The starting design is a 118-residue nanobody that finds no reliable placement on its target, a PIN domain-containing protein from Rickettsiaceae. All structures and binding effects here are computed, not measured, and may be mistaken.

Target sequence: MQQKNKSLLKSEHILLDTSEVITLLKKETGYKLIEEIIANSSISSVNLSELVSVLVRTNIPMHEIDKIITDIVPTIIPFSKEIAIEAGKLTSFTKQYGLSLGDRACIATGMYHNMIIYTTDKIWAELKIKDANIKLIR

Starting design: QVQLVESGGGLVQPGGSLRLSCAASGFTFEDALSIWVRQAPGKGPEWIAYILPTGHTGRDDSTKGRFTISRDNAKNTLYLQMTSLKPEDTALYYCARYSLDGSGSDYRGPGTQVTVSS

A model of the two together, with the target as the first chain:
Amino acid sequence: MQQKNKSLLKSEHILLDTSEVITLLKKETGYKLIEEIIANSSISSVNLSELVSVLVRTNIPMHEIDKIITDIVPTIIPFSKEIAIEAGKLTSFTKQYGLSLGDRACIATGMYHNMIIYTTDKIWAELKIKDANIKLIR
Amino acid sequence: QVQLVESGGGLVQPGGSLRLSCAASGFTFEDALSIWVRQAPGKGPEWIAYILPTGHTGRDDSTKGRFTISRDNAKNTLYLQMTSLKPEDTALYYCARYSLDGSGSDYRGPGTQVTVSS
């Protein structure tokens, strides 16, 4: 049984992108909301790769990076074939607005699993993507 | 002047307690990732606990809740409270500070020896 405050939020329903984890790590504007939800949240394995890419530029040893990320965001959602197809379907709508493959993978993960997607990127919320439940962190 | 001073180690009986300190000057712990790590003879380094700039802490499950990291920002000091010590906790304990923005402000102490023995 999960020992954290499971009555506050349902972990299987919240998905973060890479920027939210970085916001918490660096204590950037908006970190307090992320701090409340992150222990019961998930990230896509694609966003995990992006997060690791940011952290390898530091001097933190690699196995410490893995342990810290796993402790902070305990649930990693694999980028499956089904989610990859959904991410691909988003390309023609999202690419012209600057969204990357990683952004589409995050959004598709949230759509596929019916999750609430938290982001700091206003463009995601403004696009009104069908079947995506996107919340902007301010 | 940059300086990192670890203290609080020593010889302790099984079941005992120690509080390790890591005091810094010339840089701060408040704005960085800070970690306690230990290394026993013949073994690789083992992280024990970390604290983020926000004050959020985490610890390795292997200590089973016996070790707690904390930080006093006014004294610029990092602590490791150790309880219910066992012989397998014998190791060199050191603190480390890592900047999260990739600057050159990373520091590691020489360590303080903890020996748990009857």

Numbering runs sequentially along each chain, not by an antibody scheme, and residues are the binder's unless marked as the target's. Each variant is made from, and compared with, the best design so far, called the reference.

## Position 53

Problem: Does P53→G compromise recognition of the target?

Solution: No, predicted recognition is about the same. Exchanging rigid proline for flexible glycine in CDR2 leaves the binder without a settled pose, and the start remains the reference.

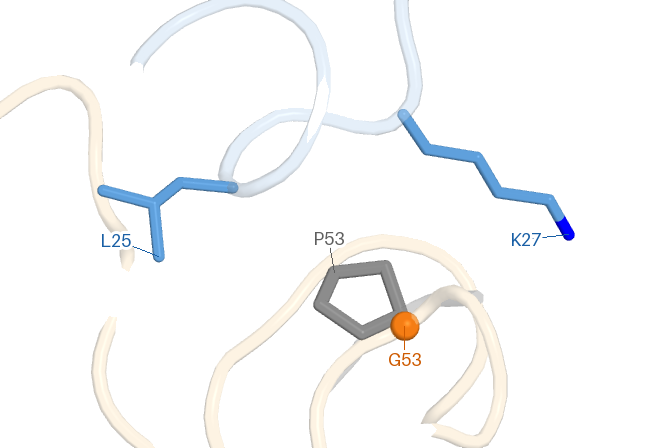
P53→G near target L25 and K27, with the old side chain gray, the new one orange and target residues blue. Here and below, any dashes link polar atoms that lie close in one sampled model; the description keeps to bonds found in a majority of the models.

## Position 58

Problem: Does G58→W disrupt association with the target?

Solution: No, predicted association is greatly promoted. The binder now has a defined pose, with this CDR2 tryptophan against K67 and D71 on a target helix. Its broad ring plausibly supplies an anchor that glycine cannot. W58 is carried forward.

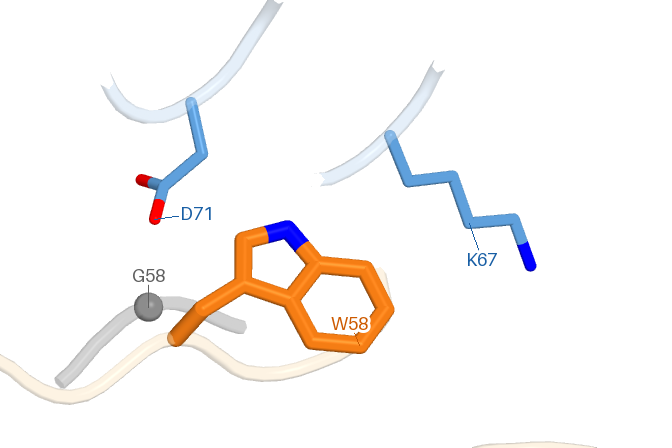
G58→W with target K67 and D71.

## Positions 28 and 54

Problem: Would the variant with T28→G and T54→F be preferred over the reference?

Solution: Yes, it is predicted to bind better, and both replacements are kept. In CDR2, T54 lies against target L24, K27 and Y31, whereas F54 meets target L24, L25, Y31 and E35, a largely hydrophobic patch suited to a ring. Position 28, in CDR1, makes no lasting contact either way.

Elsewhere, L33 gains target I60, P53 loosens from target K27, D60 loses its salt bridge to target K67, and R71 nears the like-charged target K27. F54 seems the likelier contributor, but neither replacement is tested alone.

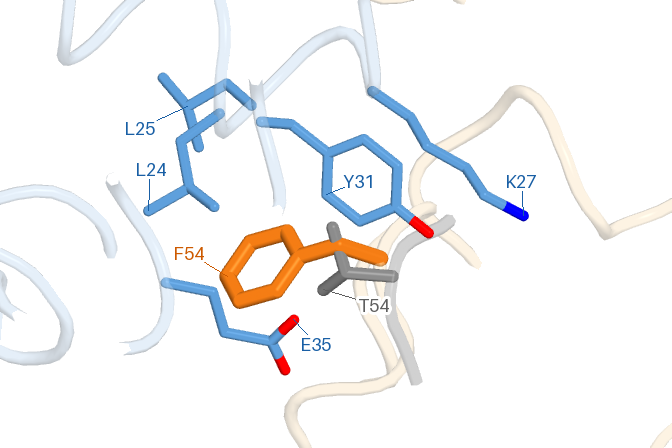
T54→F with target L24, L25, K27, Y31 and E35.

## Position 56

Problem: Does H56→Y compromise recognition?

Solution: Yes, modelled recognition suffers. Histidine, in CDR2, hydrogen-bonds to target D71; tyrosine rests against target D71 and I72 without that bond. Added packing, including framework W47 against target P61, apparently fails to compensate.

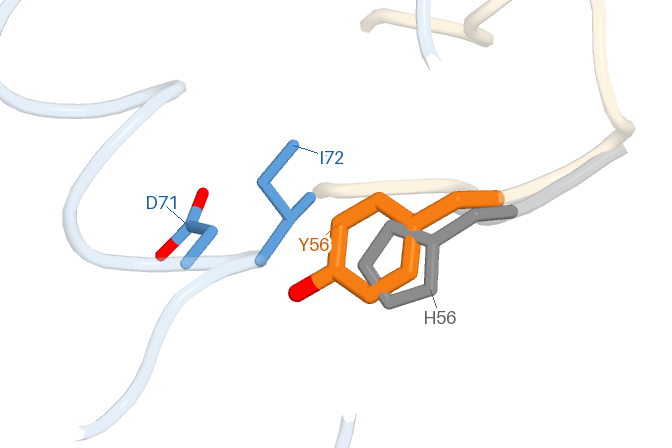
H56→Y with target D71 and I72.

## Positions 50 and 53

Problem: Do Y50→V and P53→D disrupt association?

Solution: Yes, predicted association is severely disrupted, and no dependable pose remains. Y50, in CDR2, covers target I68 and hydrogen-bonds to target D71, while P53 only grazes target L25 and K27. Valine lacks tyrosine's reach and hydroxyl, a plausible cause, though aspartate may also disturb the loop.

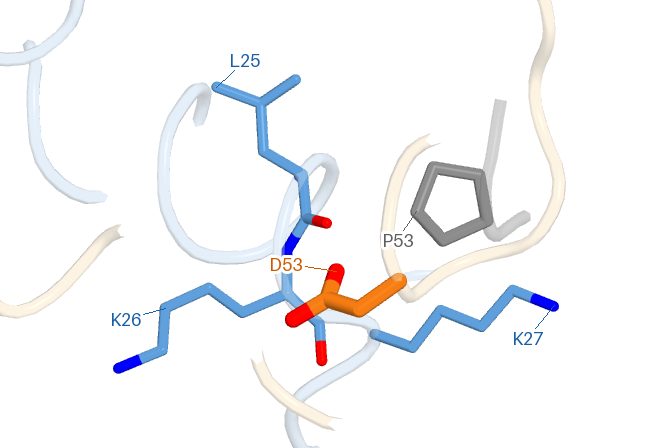
P53→D with target L25, K26 and K27.

## Positions 52 and 99

Problem: Would the variant with L52→F and S99→M be preferred?

Solution: Yes, it is expected to bind better and becomes the reference. In CDR2, L52 reaches only target L25, whereas F52 spans target L25, I68 and I72. Position 99, in CDR3, merely brushes target T58 before and after. F54 also gains target K27 and H56 gains target I72, while L33 leaves target I60. Filling the hydrophobic space between target helices probably helps, although methionine's share cannot be separated.

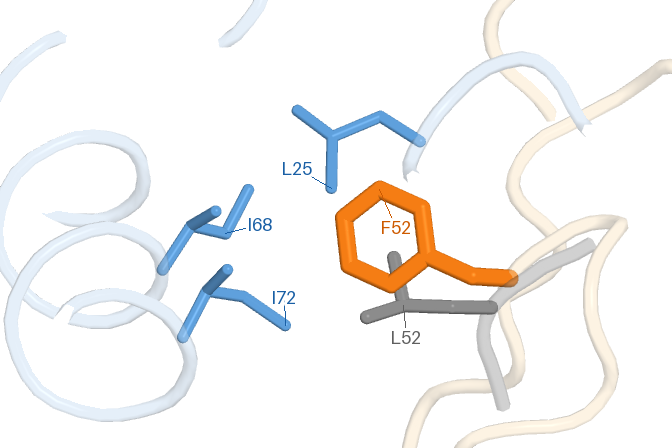
L52→F with target L25, I68 and I72.

## Positions 56 and 104

Problem: Do H56→L and G104→L compromise recognition?

Solution: Yes, computed recognition falls sharply. L56 cannot hydrogen-bond to target D71, scarcely reaches it, and loses target I72. In CDR3, L104 gives up glycine's faint contacts with target R57, T58 and N59. The missing bond is a likely cost, but either replacement could contribute.

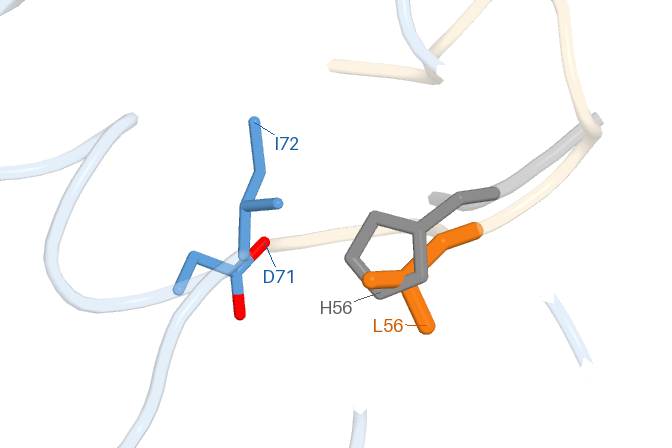
H56→L with target D71 and I72.

## Position 56 alongside F52

Problem: Does H56→Y disrupt association in the present reference?

Solution: Yes, predicted association is much weaker. This time tyrosine keeps the hydrogen bond to target D71 and the packing on target D71 and I72, but Y50 loses its own bond to that aspartate. Both H56→Y variants thus lack one of two bonds, suggesting that the smaller histidine lets the pair coexist.

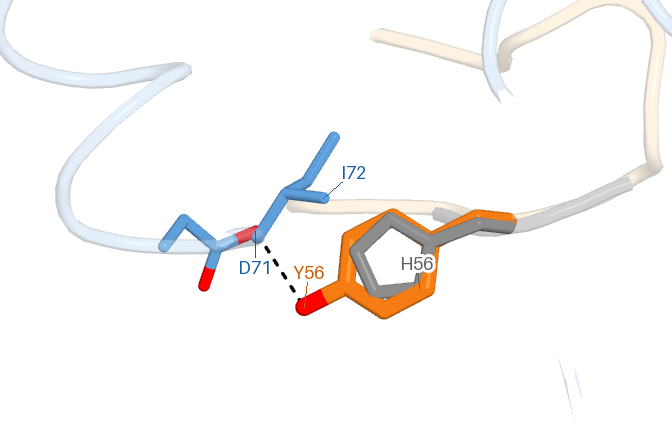
H56→Y with target D71 and I72.

## Position 54

Problem: Would the F54→Y variant be preferred?

Solution: No; neither is predicted to bind better, so F54 stays. Both rings contact target L24, L25, K27, Y31 and E35. The added hydroxyl, and new packing by L100 on target L25 and K26, bring no evident advantage.

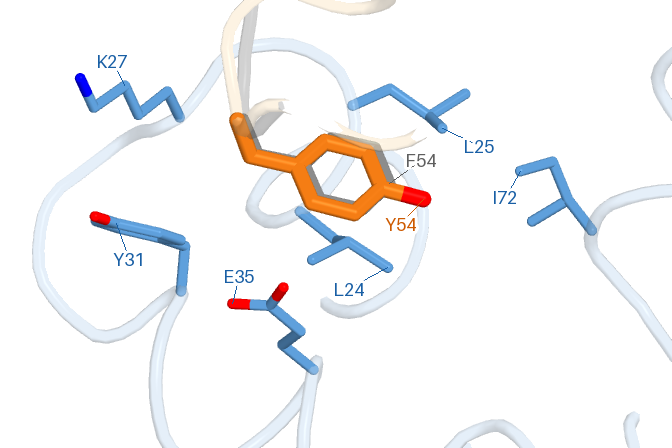
F54→Y with target L24, L25, K27, Y31, E35 and I72.

## Positions 50 and 53 revisited

Problem: Do Y50→F and P53→A compromise recognition?

Solution: Yes, modelled recognition is badly compromised. F50 retains target I68 but has no hydroxyl for target D71. A53 settles against target K27, F54 trades target L25 and K27 for I72, and H56 loses packing on target D71. The hydroxyl, proline's stiffness, or both may hold the loop in place.

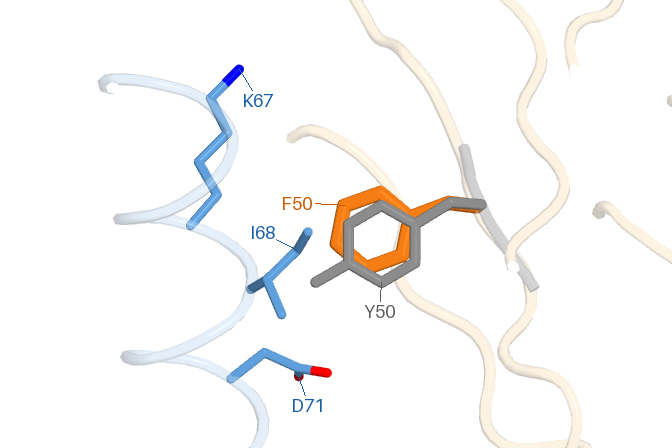
Y50→F with target K67, I68 and D71.

## Position 52

Problem: Does F52→N disrupt association?

Solution: Yes, predicted association drops steeply, and the pose becomes uncertain. Small, polar asparagine seems a poor match for target L25, I68 and I72, all covered by phenylalanine. This single replacement supports a need for hydrophobic bulk here.

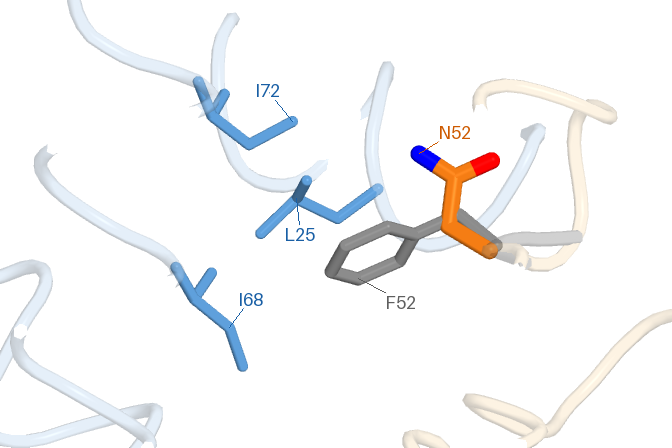
F52→N laid onto the earlier design's pose, with target L25, I68 and I72.

## Positions 53 and 105

Problem: Would the variant with P53→L and S105→R be preferred?

Solution: No, the reference is predicted to bind far better. Proline skims target L25, K26 and K27, while leucine presses on the two lysines. Position 105, in CDR3, has no consistent contact in either design. The contacts do not explain this loss.

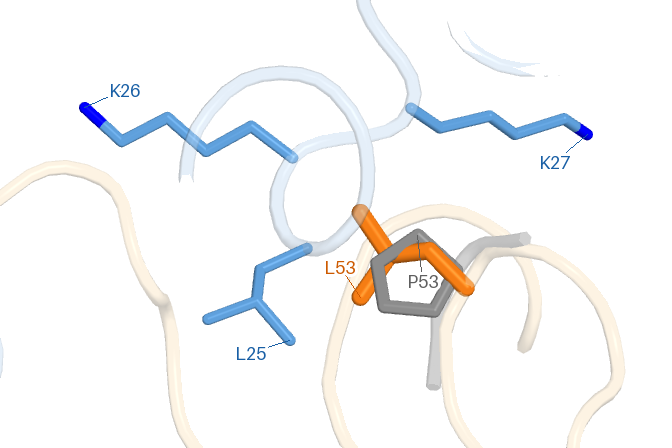
P53→L with target L25, K26 and K27.

## Positions 58 and 99

Problem: Do W58→Y and M99→S compromise recognition?

Solution: Yes, computed recognition declines. The smaller ring keeps target D71 but loses target K67, and S99 only brushes target T58 and I60. Y50 also loses its bond to target D71. These losses may outweigh gains elsewhere, including a salt bridge from D60 to target K67, though the replacements' effects are not separated.

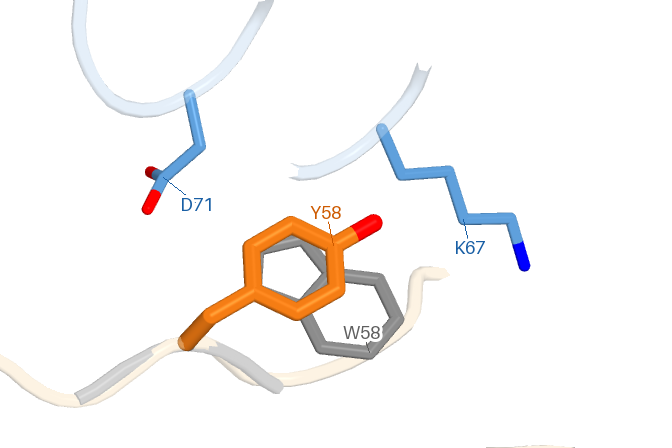
W58→Y with target K67 and D71.

## Positions 50 and 54

Problem: Do Y50→I and F54→L disrupt association?

Solution: Yes, predicted association is far poorer, with no trustworthy pose. Gone are the hydroxyl that bonds to target D71 and the ring covering the patch around target Y31. Hydrophobicity alone appears insufficient at one or both positions.

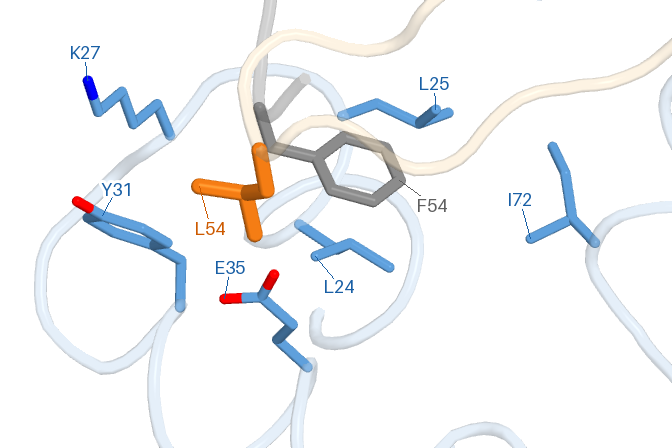
F54→L with target L24, L25, K27, Y31, E35 and I72.

## Positions 50 and 56

Problem: Would the variant with Y50→E and H56→F be preferred?

Solution: No, the reference is expected to bind much better. E50 loses target I68 and puts negative charge near target E64. F56 preserves packing on target D71 and I72, but both hydrogen bonds to that aspartate vanish. Repulsion and lost bonding probably combine.

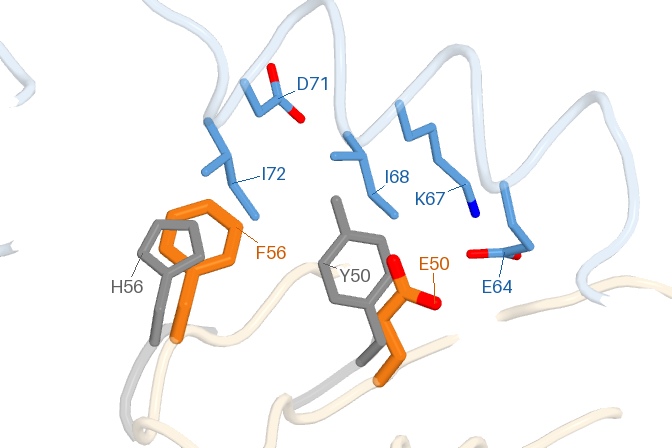
H56→F and Y50→E with target E64, K67, I68, D71 and I72.

## Positions 98 and 100

Problem: Do Y98→S and L100→M compromise recognition?

Solution: Yes, predicted recognition is greatly reduced. In CDR3, Y98 lies along the target loop at N59, I60 and P61, whereas serine only grazes target T58 and I60. M100 adds target L55 and I60 to leucine's contacts, but all remain faint. Losing the ring is the likelier cause, though it is not isolated.

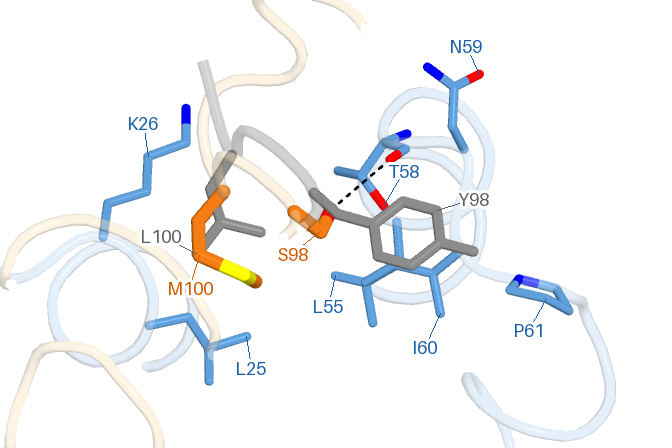
Y98→S and L100→M with target L25, K26, L55, T58, N59, I60 and P61.

## The resulting design

The best design overall carries T28→G, L52→F, T54→F, G58→W and S99→M. It has a confidently modelled interface and is predicted to bind far better than the start.

Final design: QVQLVESGGGLVQPGGSLRLSCAASGFGFEDALSIWVRQAPGKGPEWIAYIFPFGHTWRDDSTKGRFTISRDNAKNTLYLQMTSLKPEDTALYYCARYMLDGSGSDYRGPGTQVTVSS

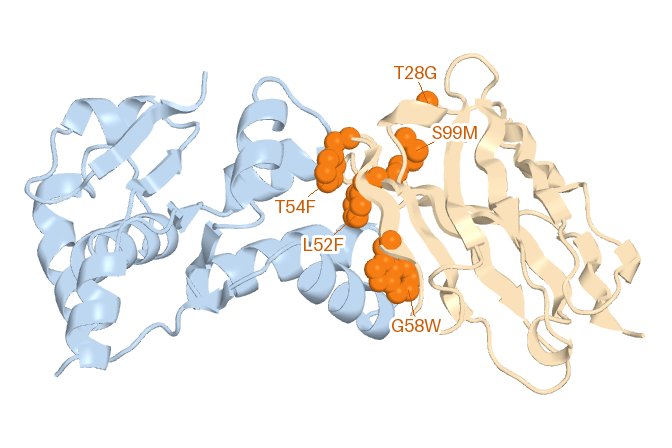
The whole final complex, with the target pale blue, the binder pale orange and side chains that differ from the start as orange spheres.

What, then, does this target want? The predictions favor an aromatic CDR2: phenylalanine at 52 bridging target L25, I68 and I72, phenylalanine or tyrosine at 54 on the patch around target Y31, and tryptophan at 58 against target K67 and D71. They also favor Y50 and H56 hydrogen-bonding together to target D71. Outside CDR2, the ring of Y98 covers the target loop, flanked by W47 on target I60 and E64 and by a hydrogen bond from D106 to target N59.

The predictions argue against a small polar residue at 52, negative charge at 50, shrinking the interface rings, and sacrificing either bond to target D71 for extra packing. Proline is the cautious choice at 53, although its own contribution remains unresolved.